User: The target is a carboxypeptidase regulatory-like domain-containing protein from Lysobacter.

Target sequence: MSSKRLAATLAVMLFGAVSLAQAQSSSGSITGTAVAGDVVNIQGAVTGFHRELKIEKDGKYSVRAVPTGSYIVTVTHADGTQTESAIEVRVGSSARVK

Starting antibody Fv, numbered sequentially along each chain: VH: QVQLQESGPGLVKPSETLSLTCTVSGGSISSDDYSWGWIRQPPGKGLEWIGSIYYNGVALYNPSLKSRVTISVDTSKNQFSLKMNSMTAADTAVYYCARNINKNPSEGRKRLTRHFGYWGQGTLVTVSS VL: QSALTQPPSVSGAPGQRVAISCTGSSANIGGGYGVHWYQQLPRTAPKLLIYGNDIRPSGVPDRFSGSQSGTSASLVITGLQPEDEADYFCQSYELSPNTDVFGTGTKVTVL

Folding the sequences together gives this model.
């Protein structure tokens, strides 16, 4: 596993720090793979949780301390094409984006 | 060909819960390409999106309605449903179910579109004592 | 809830051109999911007319065309026909929060 994947993960963790206290009783994580130039947008359908990840290097990404609930993950590629995944985050789960 | 049909009561008393079901035929509700929506239209007025659901149970709601709306799916029956609590006269409307497409157009690298391609015929729900 | 702004009505004689505007924001029309248009004949369900700004589904006459620029969109009907008399709604999507948004609707009258 490259050190640059860990760096991208740590950057995401910084932006998510505000939700840690709420997340300990009702949180999980979101994971997926992406390529350099992707923008991964994570939007909670009910919780208001929102994160945007600008992917700098190919590989896995992970967002921790995500409140439980329903999410739409939209990946916008460098060429402008988009994909969408509807996922459910449960307590202690790692919800994988296809 | 995919068809959608709403069913449920046409009359609901104030403060009671509306319960509607949409039956999907001619195609499977279990698809990553689609979500399934409820839209309403008060008489003589415009369209209001209530919410949508994916077959895996992920639901999206209109923020102005979310506190009293629940959408659910039953893949074994090829159906999805709407419950709306605390009905008032302002909720009198024609209720439509519809299929939303949530993938890129088939012509390759075009942007993701989210539009309602197939609609049920609608069912009038009147809220009256 | 937010709505996309449309003129309440437009009219034209048979054979003429009418245009229907749809005005939104960077959060919806400007967000890249496209603008879609629906035709609603009296006492019927809406029917998809245009999707992705300018794509006609099979069976929609080529006299219907759409466009989008910035935070606004337009539906144009050329060669106006009596059967085009209907209500027309635009629709867009807001990513944050995940919301489908309809326009206020435009009644087209054929004179």
């Amino acid at each position: 596993m490259s050190s640059k994947r860990l760096a991208a993960t740590l950057a995401v963790m910084l932006f998510g720090a505000v939700s840690l206290a709420q997340a300990q009783s009702s949180s999980g994580s979101i994971t997926g793979t992406a390529v350099a130039g992707d923008v991964v947008n994570i939007q909670g359908a009910v919780t208001g949780f929102h994160r945007e990840l600008k992917i700098e290097k190919d590989g896995k990404y992970s967002v921790r301390a995500v409140p439980t609930g329903s999410y739409i993950v939209t990946v916008t590629h460098a060429d402008g094409t988009q994909t969408e995944s509807a996922i459910e985050v449960r307590v202690g789960s790692s919800a994988r984006v296809k | 060909q995919v068809q959608l049909q709403e069913s449920g009561p046409g009359l609901v008393k104030p403060s009671e819960t509306l319960s509607l079901t949409c039956t999907v035929s001619g195609g499977s509700i279990s698809s990553d390409d689609y979500s399934w929506g409820w839209i309403r239209q008060p008489p003589g007025k415009g369209l209001e999106w209530i919410g949508s659901i994916y077959y895996n149970g992920v639901a999206l709601y209109n923020p102005s309605l979310k506190s009293r709306v629940t959408i659910s799916v039953d893949t074994s029956k090829n159906q999805f449903s709407l419950k709306m609590n605390s009905m008032t006269a302002a909720d009198t409307a024609v209720y439509y179910c519809a299929r939303n497409i949530n993938k890129n157009p088939s012509e390759g690298r075009k942007r993701l579109t989210r539009h309602f391609g197939y609609w049920g015929q609608g069912t009038l729900v009147t809220v009256s004592s | 809830q937010s709505a996309l702004t449309q003129p309440p009505s437009v009219s034209g004689a048979p054979g003429q051109r009418v245009a229907i505007s749809c005005t939104g924001s960077s959060a919806n029309i400007g967000g890249g999911y496209g603008v879609h248009w629906y035709q609603q004949l009296p006492r019927t369900a809406p029917k998809l007319l245009i999707y992705g700004n300018d794509i006609r589904p099979s069976g929609v006459p080529d006299r219907f065309s759409g466009s989008q620029s910035g935070t606004s969109a337009s539906l144009v009907i050329t060669g106006l026909q009596p059967e085009d008399e209907a209500d027309y709604f635009c629709q867009s999507y807001e990513l944050s929060p995940n919301t489908d948004v309809f326009g206020t609707g435009t009644k087209v009258t054929v004179l």

Expert: All structures and binding effects here are estimates from structure prediction, and none is measured.

User: With H: and L: marking the heavy and light chains, and target residues unprefixed, what do H:D32P, H:N56Y and H:R109Q do together? H:D32 forms a salt bridge with K98, H:N56 hydrogen-bonds to the A86 backbone, and H:R109 has no stable contact.

Expert: This variant is a much poorer predicted binder than the starting design, which remains our reference. It has no reliable pose. Losing two polar anchors may matter, as may proline's constraint on CDR-H1, but the effects cannot be separated.

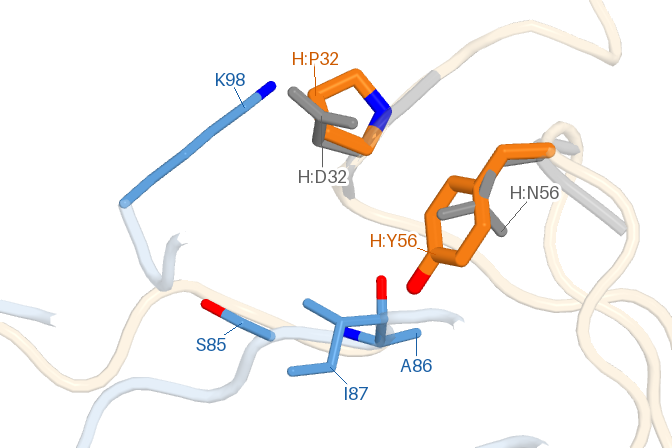
H:N56Y and H:D32P are overlaid on the reference pose near A86 and K98, with old side chains gray, new ones orange and target residues blue. Throughout, dashed lines are the polar contacts of just the one model drawn; only those that persist from model to model count as bonds in the text.

User: What about H:D32Q, H:V58G and L:N98P? H:D32 pairs with K98, H:V58 lies against S70, A86, I87 and E88, and L:N98 rests on I72.

Expert: Again the predicted binder is much poorer, and its placement is uncertain. Glycine removes a side chain that spans two target strands, glutamine removes a charge, and proline restricts CDR-L3. Any of these could contribute.

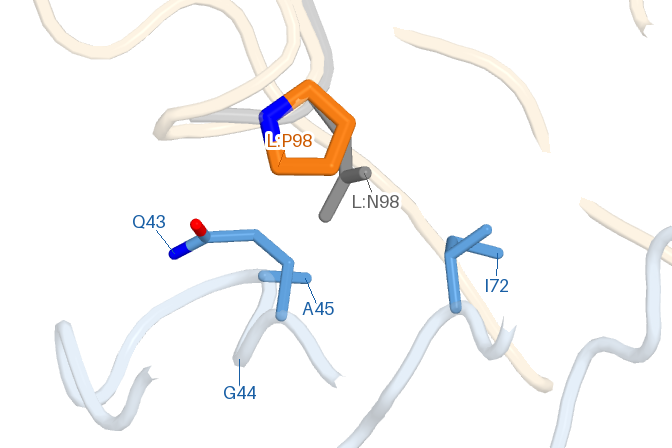
L:N98P is overlaid on the reference pose beside Q43, G44, A45 and I72.

User: H:R111, in CDR-H3, only grazes G80 and Q82. How does H:R111N fare?

Expert: It makes a poorer predicted binder. The asparagine has no steady contact, H:N102 loses E84, and H:L112 loses Q82, although H:K66 gains V46. A long, positively charged side chain here may help position the rest of the loop.

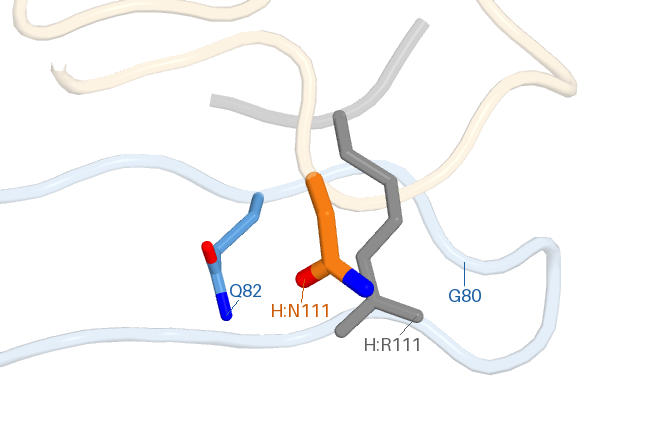
H:R111N is shown with G80 and Q82.

User: Take H:L60A, H:L112Q and L:Y93T. H:L60 packs against I72, H:L112 against Q82 and E84, and L:Y93 brushes I72.

Expert: The result is a far poorer predicted binder with no dependable pose. All three substitutions take away nonpolar surface, two of them near I72, so lost packing is a plausible shared cause.

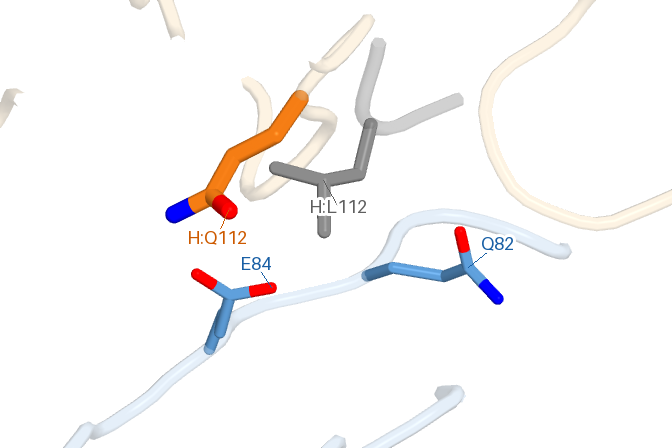
H:L112Q is overlaid on the reference pose next to Q82 and E84.

User: L:N98 sits against I72. What happens with L:N98L alone?

Expert: That gives a better predicted binder and becomes the reference. The leucine touches Q43, A45 and I72, and its backbone hydrogen-bonds to that of A45, while H:N102 loses its hydrogen bond to E84. Leucine is close to asparagine in size but nonpolar, which probably suits the alanine and isoleucine of this patch.

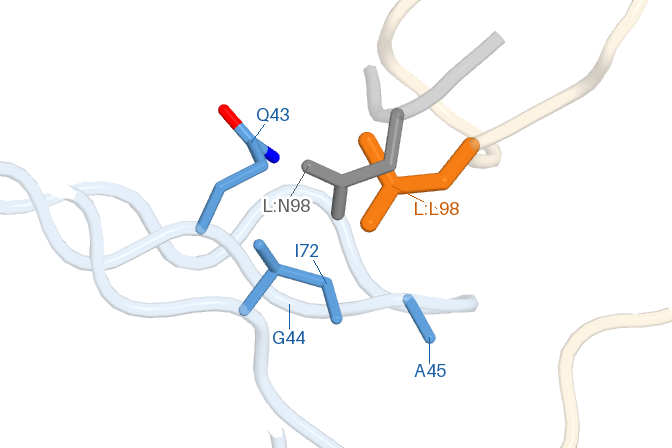
L:N98L is shown with Q43, G44, A45 and I72.

User: How about H:A59V, H:N102Q and L:L98W? H:A59 skims S70, H:N102 lies against E84, and L:L98 has the contacts just described.

Expert: This is a poorer predicted binder than the reference. H:V59 only skims A45 and S70, and H:Q102 still meets E84, but L:W98 keeps just a faint contact with A45. Tryptophan may be too bulky for the leucine's site, though it is not tested alone.

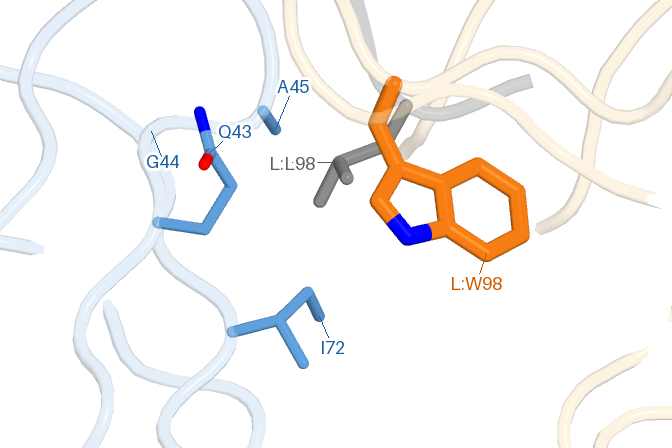
L:L98W is shown beside Q43, G44, A45 and I72.

User: And H:Y55D with H:I101D? H:Y55 hydrogen-bonds to K98, while H:I101 has no lasting target contact.

Expert: The pair yields a better predicted binder, and both are carried forward. Neither aspartate touches the target consistently, so contacts do not explain the gain. Longer-range attraction to K98 or a change in loop shape is possible.

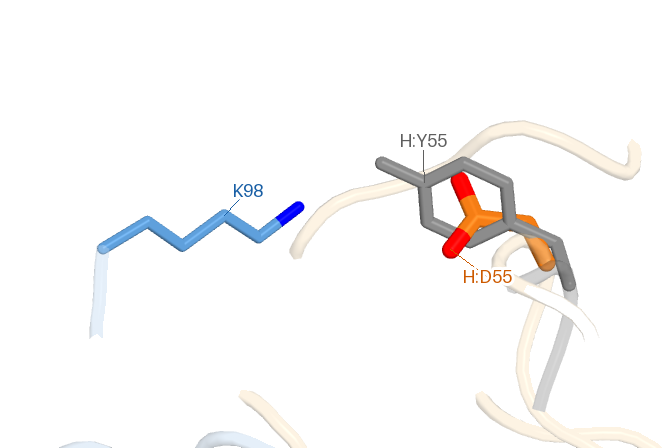
H:Y55D is shown with K98.

User: Consider H:Y54G, L:Y33F and L:L95V. H:Y54 packs against I72 and A86 and hydrogen-bonds to E84. L:Y33 lightly touches T74, and L:L95 lightly touches Q43.

Expert: Here the predicted binder is far poorer, and no pose is trustworthy. Removing the H:Y54 ring, which bridges two strands, seems the likeliest cause, although the light-chain substitutions may add to it.

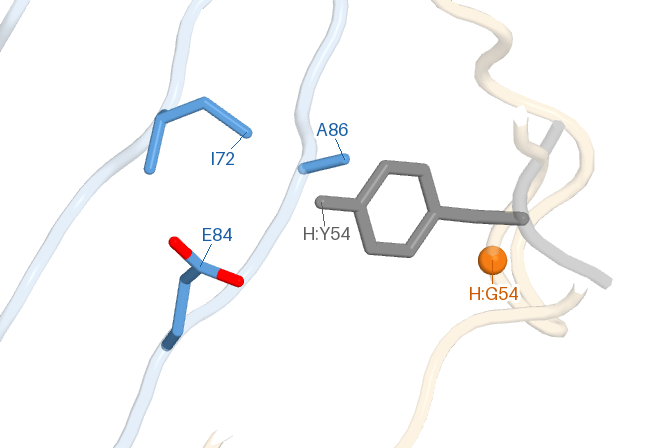
H:Y54G is shown with I72, E84 and A86.

User: What follows from H:R109I, H:R114K and L:L95H? H:R109 lacks a stable contact, H:R114 forms a salt bridge with E84, and L:L95 grazes Q43.

Expert: A better predicted binder, which takes over as the reference. L:H95 hydrogen-bonds to N41 and packs against Q43, H:K114 keeps the salt bridge, and H:I109 has no steady contact. L:L98 loses its backbone bond to A45. Histidine's polar ring plausibly suits the two target amides, but the gain belongs to the three substitutions together.

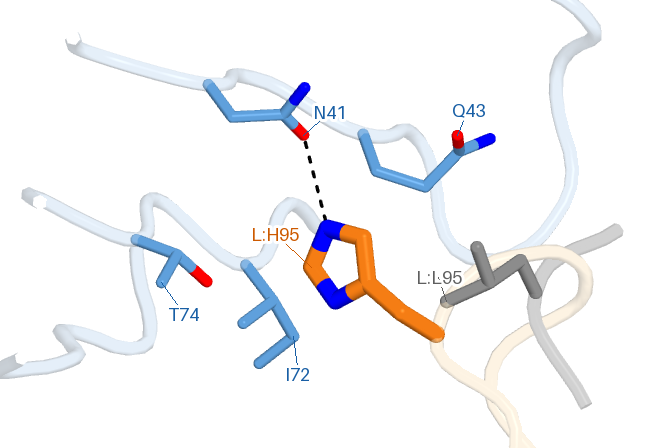
L:L95H is shown with N41, Q43, I72 and T74.

User: In this reference, H:K103 has no steady contact and H:R111 rests on Q82. What do H:K103R and H:R111K do?

Expert: The variant is an essentially equal predicted binder, so the reference stays. H:R103 brushes Q82 and T83, and H:K111 still rests on Q82. L:L98 gains G44 and regains its A45 bond, while H:K66 loses V46 and H:L112 loses T83. Both swaps preserve a long, positive side chain, which may be why little changes overall.

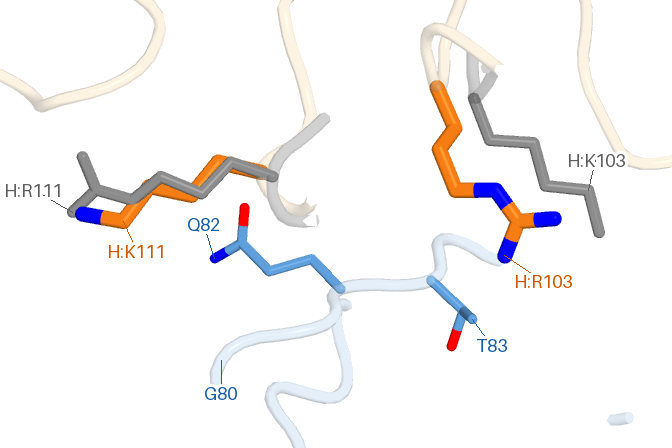
H:R111K and H:K103R are shown with G80, Q82 and T83.

User: Suppose H:R111K comes with H:N102I and L:P97V. H:R111 meets Q82, H:N102 hydrogen-bonds to E84 in this reference, and L:P97 has no consistent contact.

Expert: This combination is a better predicted binder, and all three enter the reference. H:I102 packs against E84, H:K111 only grazes G80 and Q82, and L:V97 makes no steady contact. H:I109 gains G80, L:H95 gains I72, and L:S96 forms a backbone hydrogen bond with Q43, while H:K110 loses G80 and its bond to the D79 backbone. Both CDR3 loops may settle differently, with isoleucine covering the nonpolar stem of E84, but no single substitution can be credited.

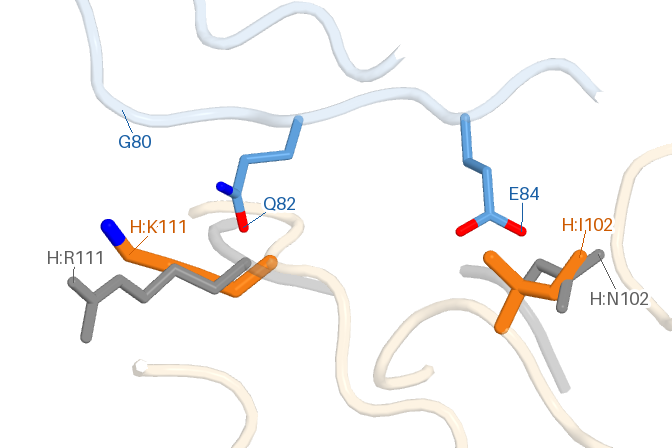
H:R111K and H:N102I are shown with G80, Q82 and E84.

User: H:Y54 now packs against I72, E84 and A86 and hydrogen-bonds to E84, while L:Y33 skims T74. What about H:Y54N with L:Y33R?

Expert: They produce a poorer predicted binder. H:N54 retains only A86, L:R33 still skims T74, and H:K103 loses a contact with T83. Asparagine is probably too short to replace tyrosine's ring and distant hydroxyl, though the arginine may share the blame.

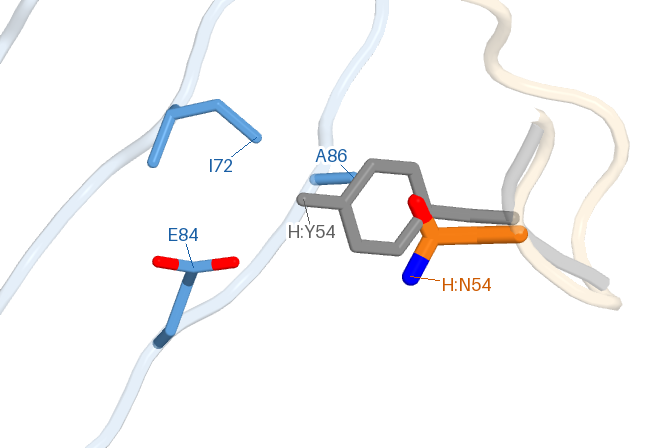
H:Y54N is shown with I72, E84 and A86.

User: How do H:L60V, L:Y33R and L:L98R compare? H:L60 touches I72, L:Y33 skims T74, and L:L98 covers Q43, G44, A45 and I72.

Expert: They make a much poorer predicted binder. L:R98 hydrogen-bonds to the backbones of Q43, G44 and S70 and to the S70 side chain, and packs against Q43, G44 and I72. H:V60 keeps I72, but L:R33 has no stable contact. H:Y54 and H:I102 stop packing against E84, and H:K103 leaves T83. The new hydrogen bonds may not repay burying a charge beside I72 and loosening the heavy chain's hold.

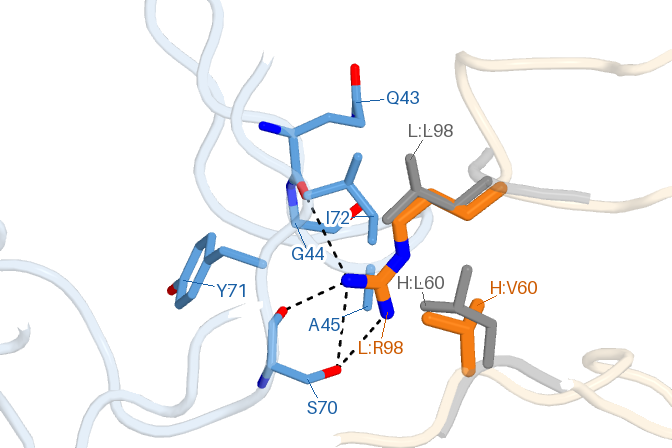
L:L98R and H:L60V are shown with Q43, G44, A45, S70 and I72.

User: What of H:K111N, H:L112E and L:Y33F? H:K111 grazes G80 and Q82, and L:Y33 grazes T74. H:L112 packs against T74, Q82, T83 and E84, with a backbone hydrogen bond to Q82.

Expert: This is a far poorer predicted binder, without a credible pose. Glutamate replaces a well-packed leucine and would probably repel E84. Asparagine at H:111 is also unfavorable on its own in the earlier variant, so both may contribute.

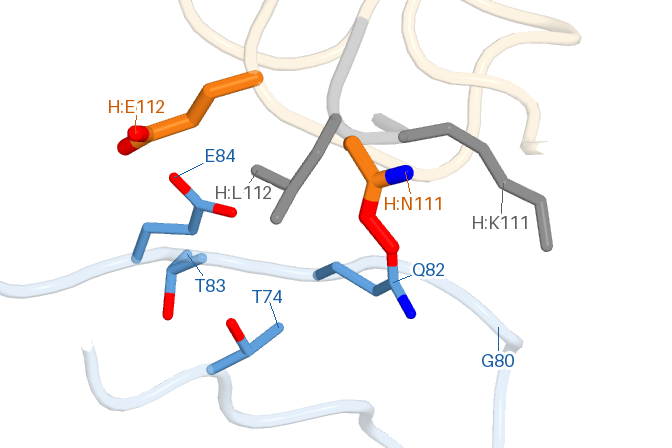
H:L112E and H:K111N are shown with T74, G80, Q82, T83 and E84.

User: H:L60 rests on I72, and H:K110 pairs backbone to backbone with Q82. What do H:L60I and H:K110E change?

Expert: The predicted binder is neither better nor poorer, and the reference is kept. Both contacts survive. Isoleucine offers similar nonpolar bulk, and a backbone bond needs no particular side chain, which may explain why the charge reversal is tolerated.

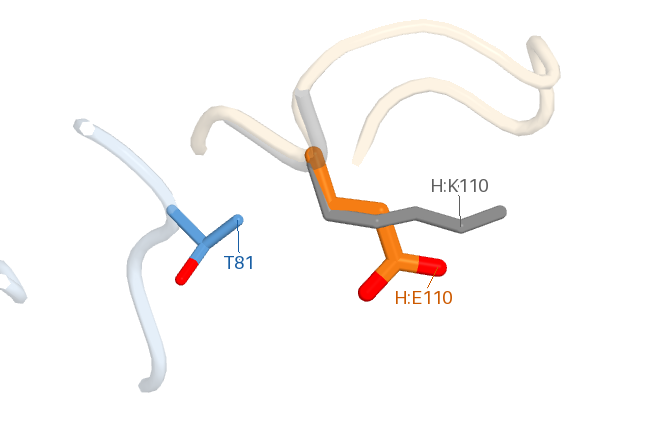
H:K110E is shown near T81.

User: H:D32 forms the salt bridge with K98. What does H:D32E do alone?

Expert: It is a comparable predicted binder and is not adopted. The glutamate has no steady target contact, which suggests that this salt bridge adds little, at least while the negative charge remains.

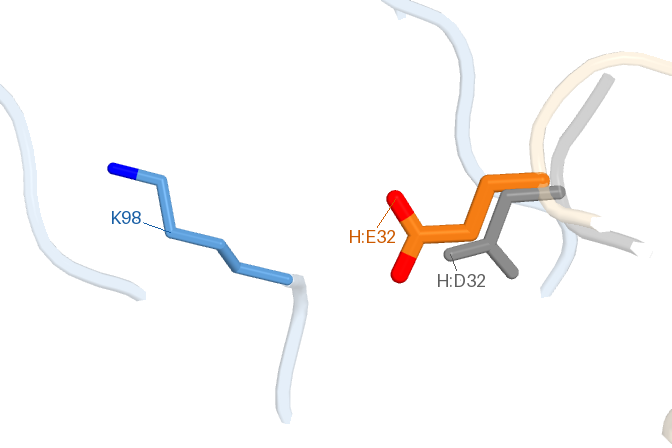
H:D32E is shown with K98.

User: What about H:Y54K, H:I109V and H:L112I? H:Y54 spans I72, E84 and A86, H:I109 rests on G80 and T81, and H:L112 covers T74 and Q82 through E84.

Expert: The variant is a much poorer predicted binder. H:K54 touches only A86, H:V109 has no stable contact, and H:I112 loses T74 while keeping the rest. H:I102 also loses E84, H:K103 loses T83, and H:K110 loses its backbone bond to Q82. Lysine evidently does not pair with E84 from here, and the shorter reach of valine and isoleucine may loosen CDR-H3 further.

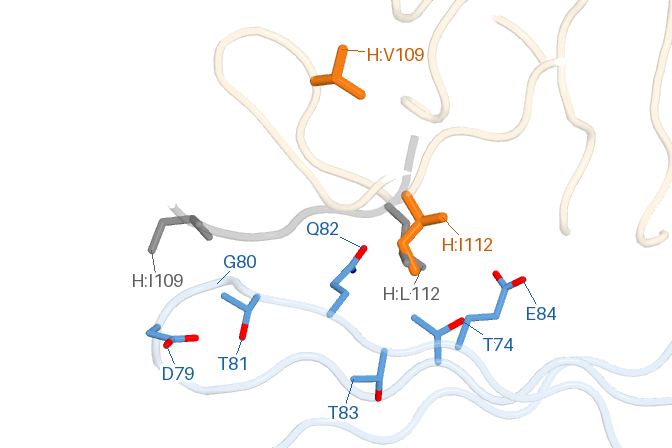
H:L112I and H:I109V are shown with T74 and the stretch from D79 to E84.

User: Which design comes out best, and what does this target want?

Expert: The current reference is best, a far better predicted binder than the start, with a confidently modelled interface. It carries H:Y55D, H:I101D, H:N102I, H:R109I, H:R111K, H:R114K, L:L95H, L:P97V and L:N98L.

Final sequence: VH: QVQLQESGPGLVKPSETLSLTCTVSGGSISSDDYSWGWIRQPPGKGLEWIGSIYDNGVALYNPSLKSRVTISVDTSKNQFSLKMNSMTAADTAVYYCARNDIKNPSEGIKKLTKHFGYWGQGTLVTVSS VL: QSALTQPPSVSGAPGQRVAISCTGSSANIGGGYGVHWYQQLPRTAPKLLIYGNDIRPSGVPDRFSGSQSGTSASLVITGLQPEDEADYFCQSYEHSVLTDVFGTGTKVTVL

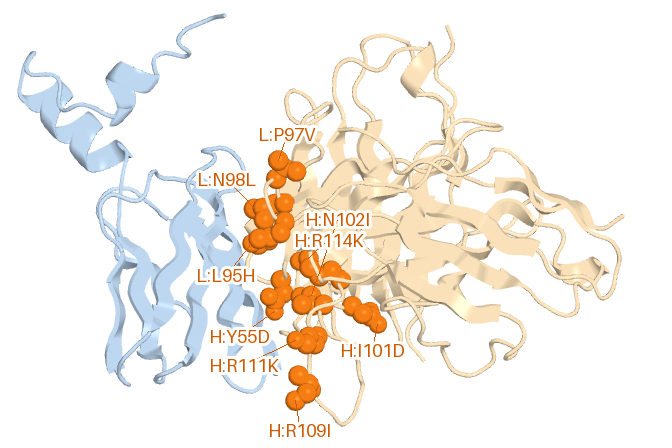
The final complex is shown with the target pale blue, the binder pale orange and side chains that differ from the start as orange spheres.

The predictions favor covering I72 with tyrosine at H:54, leucine or isoleucine at H:60, and leucine at L:98. Around E84, they favor the H:Y54 hydroxyl, a positive charge at H:114, and nonpolar packing from H:I102 and H:L112. H:N56 and H:V58 hold the A86 region, and L:H95 supplies a polar ring for N41 and Q43. CDR-H3 follows G80 through E84, with H:I109 packing, backbone bonds from H:110 and H:112, and a long basic residue preferred at H:111. The H:110 side chain and the K98 salt bridge appear more negotiable.

The predictions disfavor asparagine at H:111 and variants that remove the H:Y54 ring, put polar or acidic residues at H:112, or place tryptophan, arginine or proline at L:98. Most of these preferences come from combined substitutions, so the clearest single lesson is the moderate-sized nonpolar side chain at L:98, beside A45 and I72.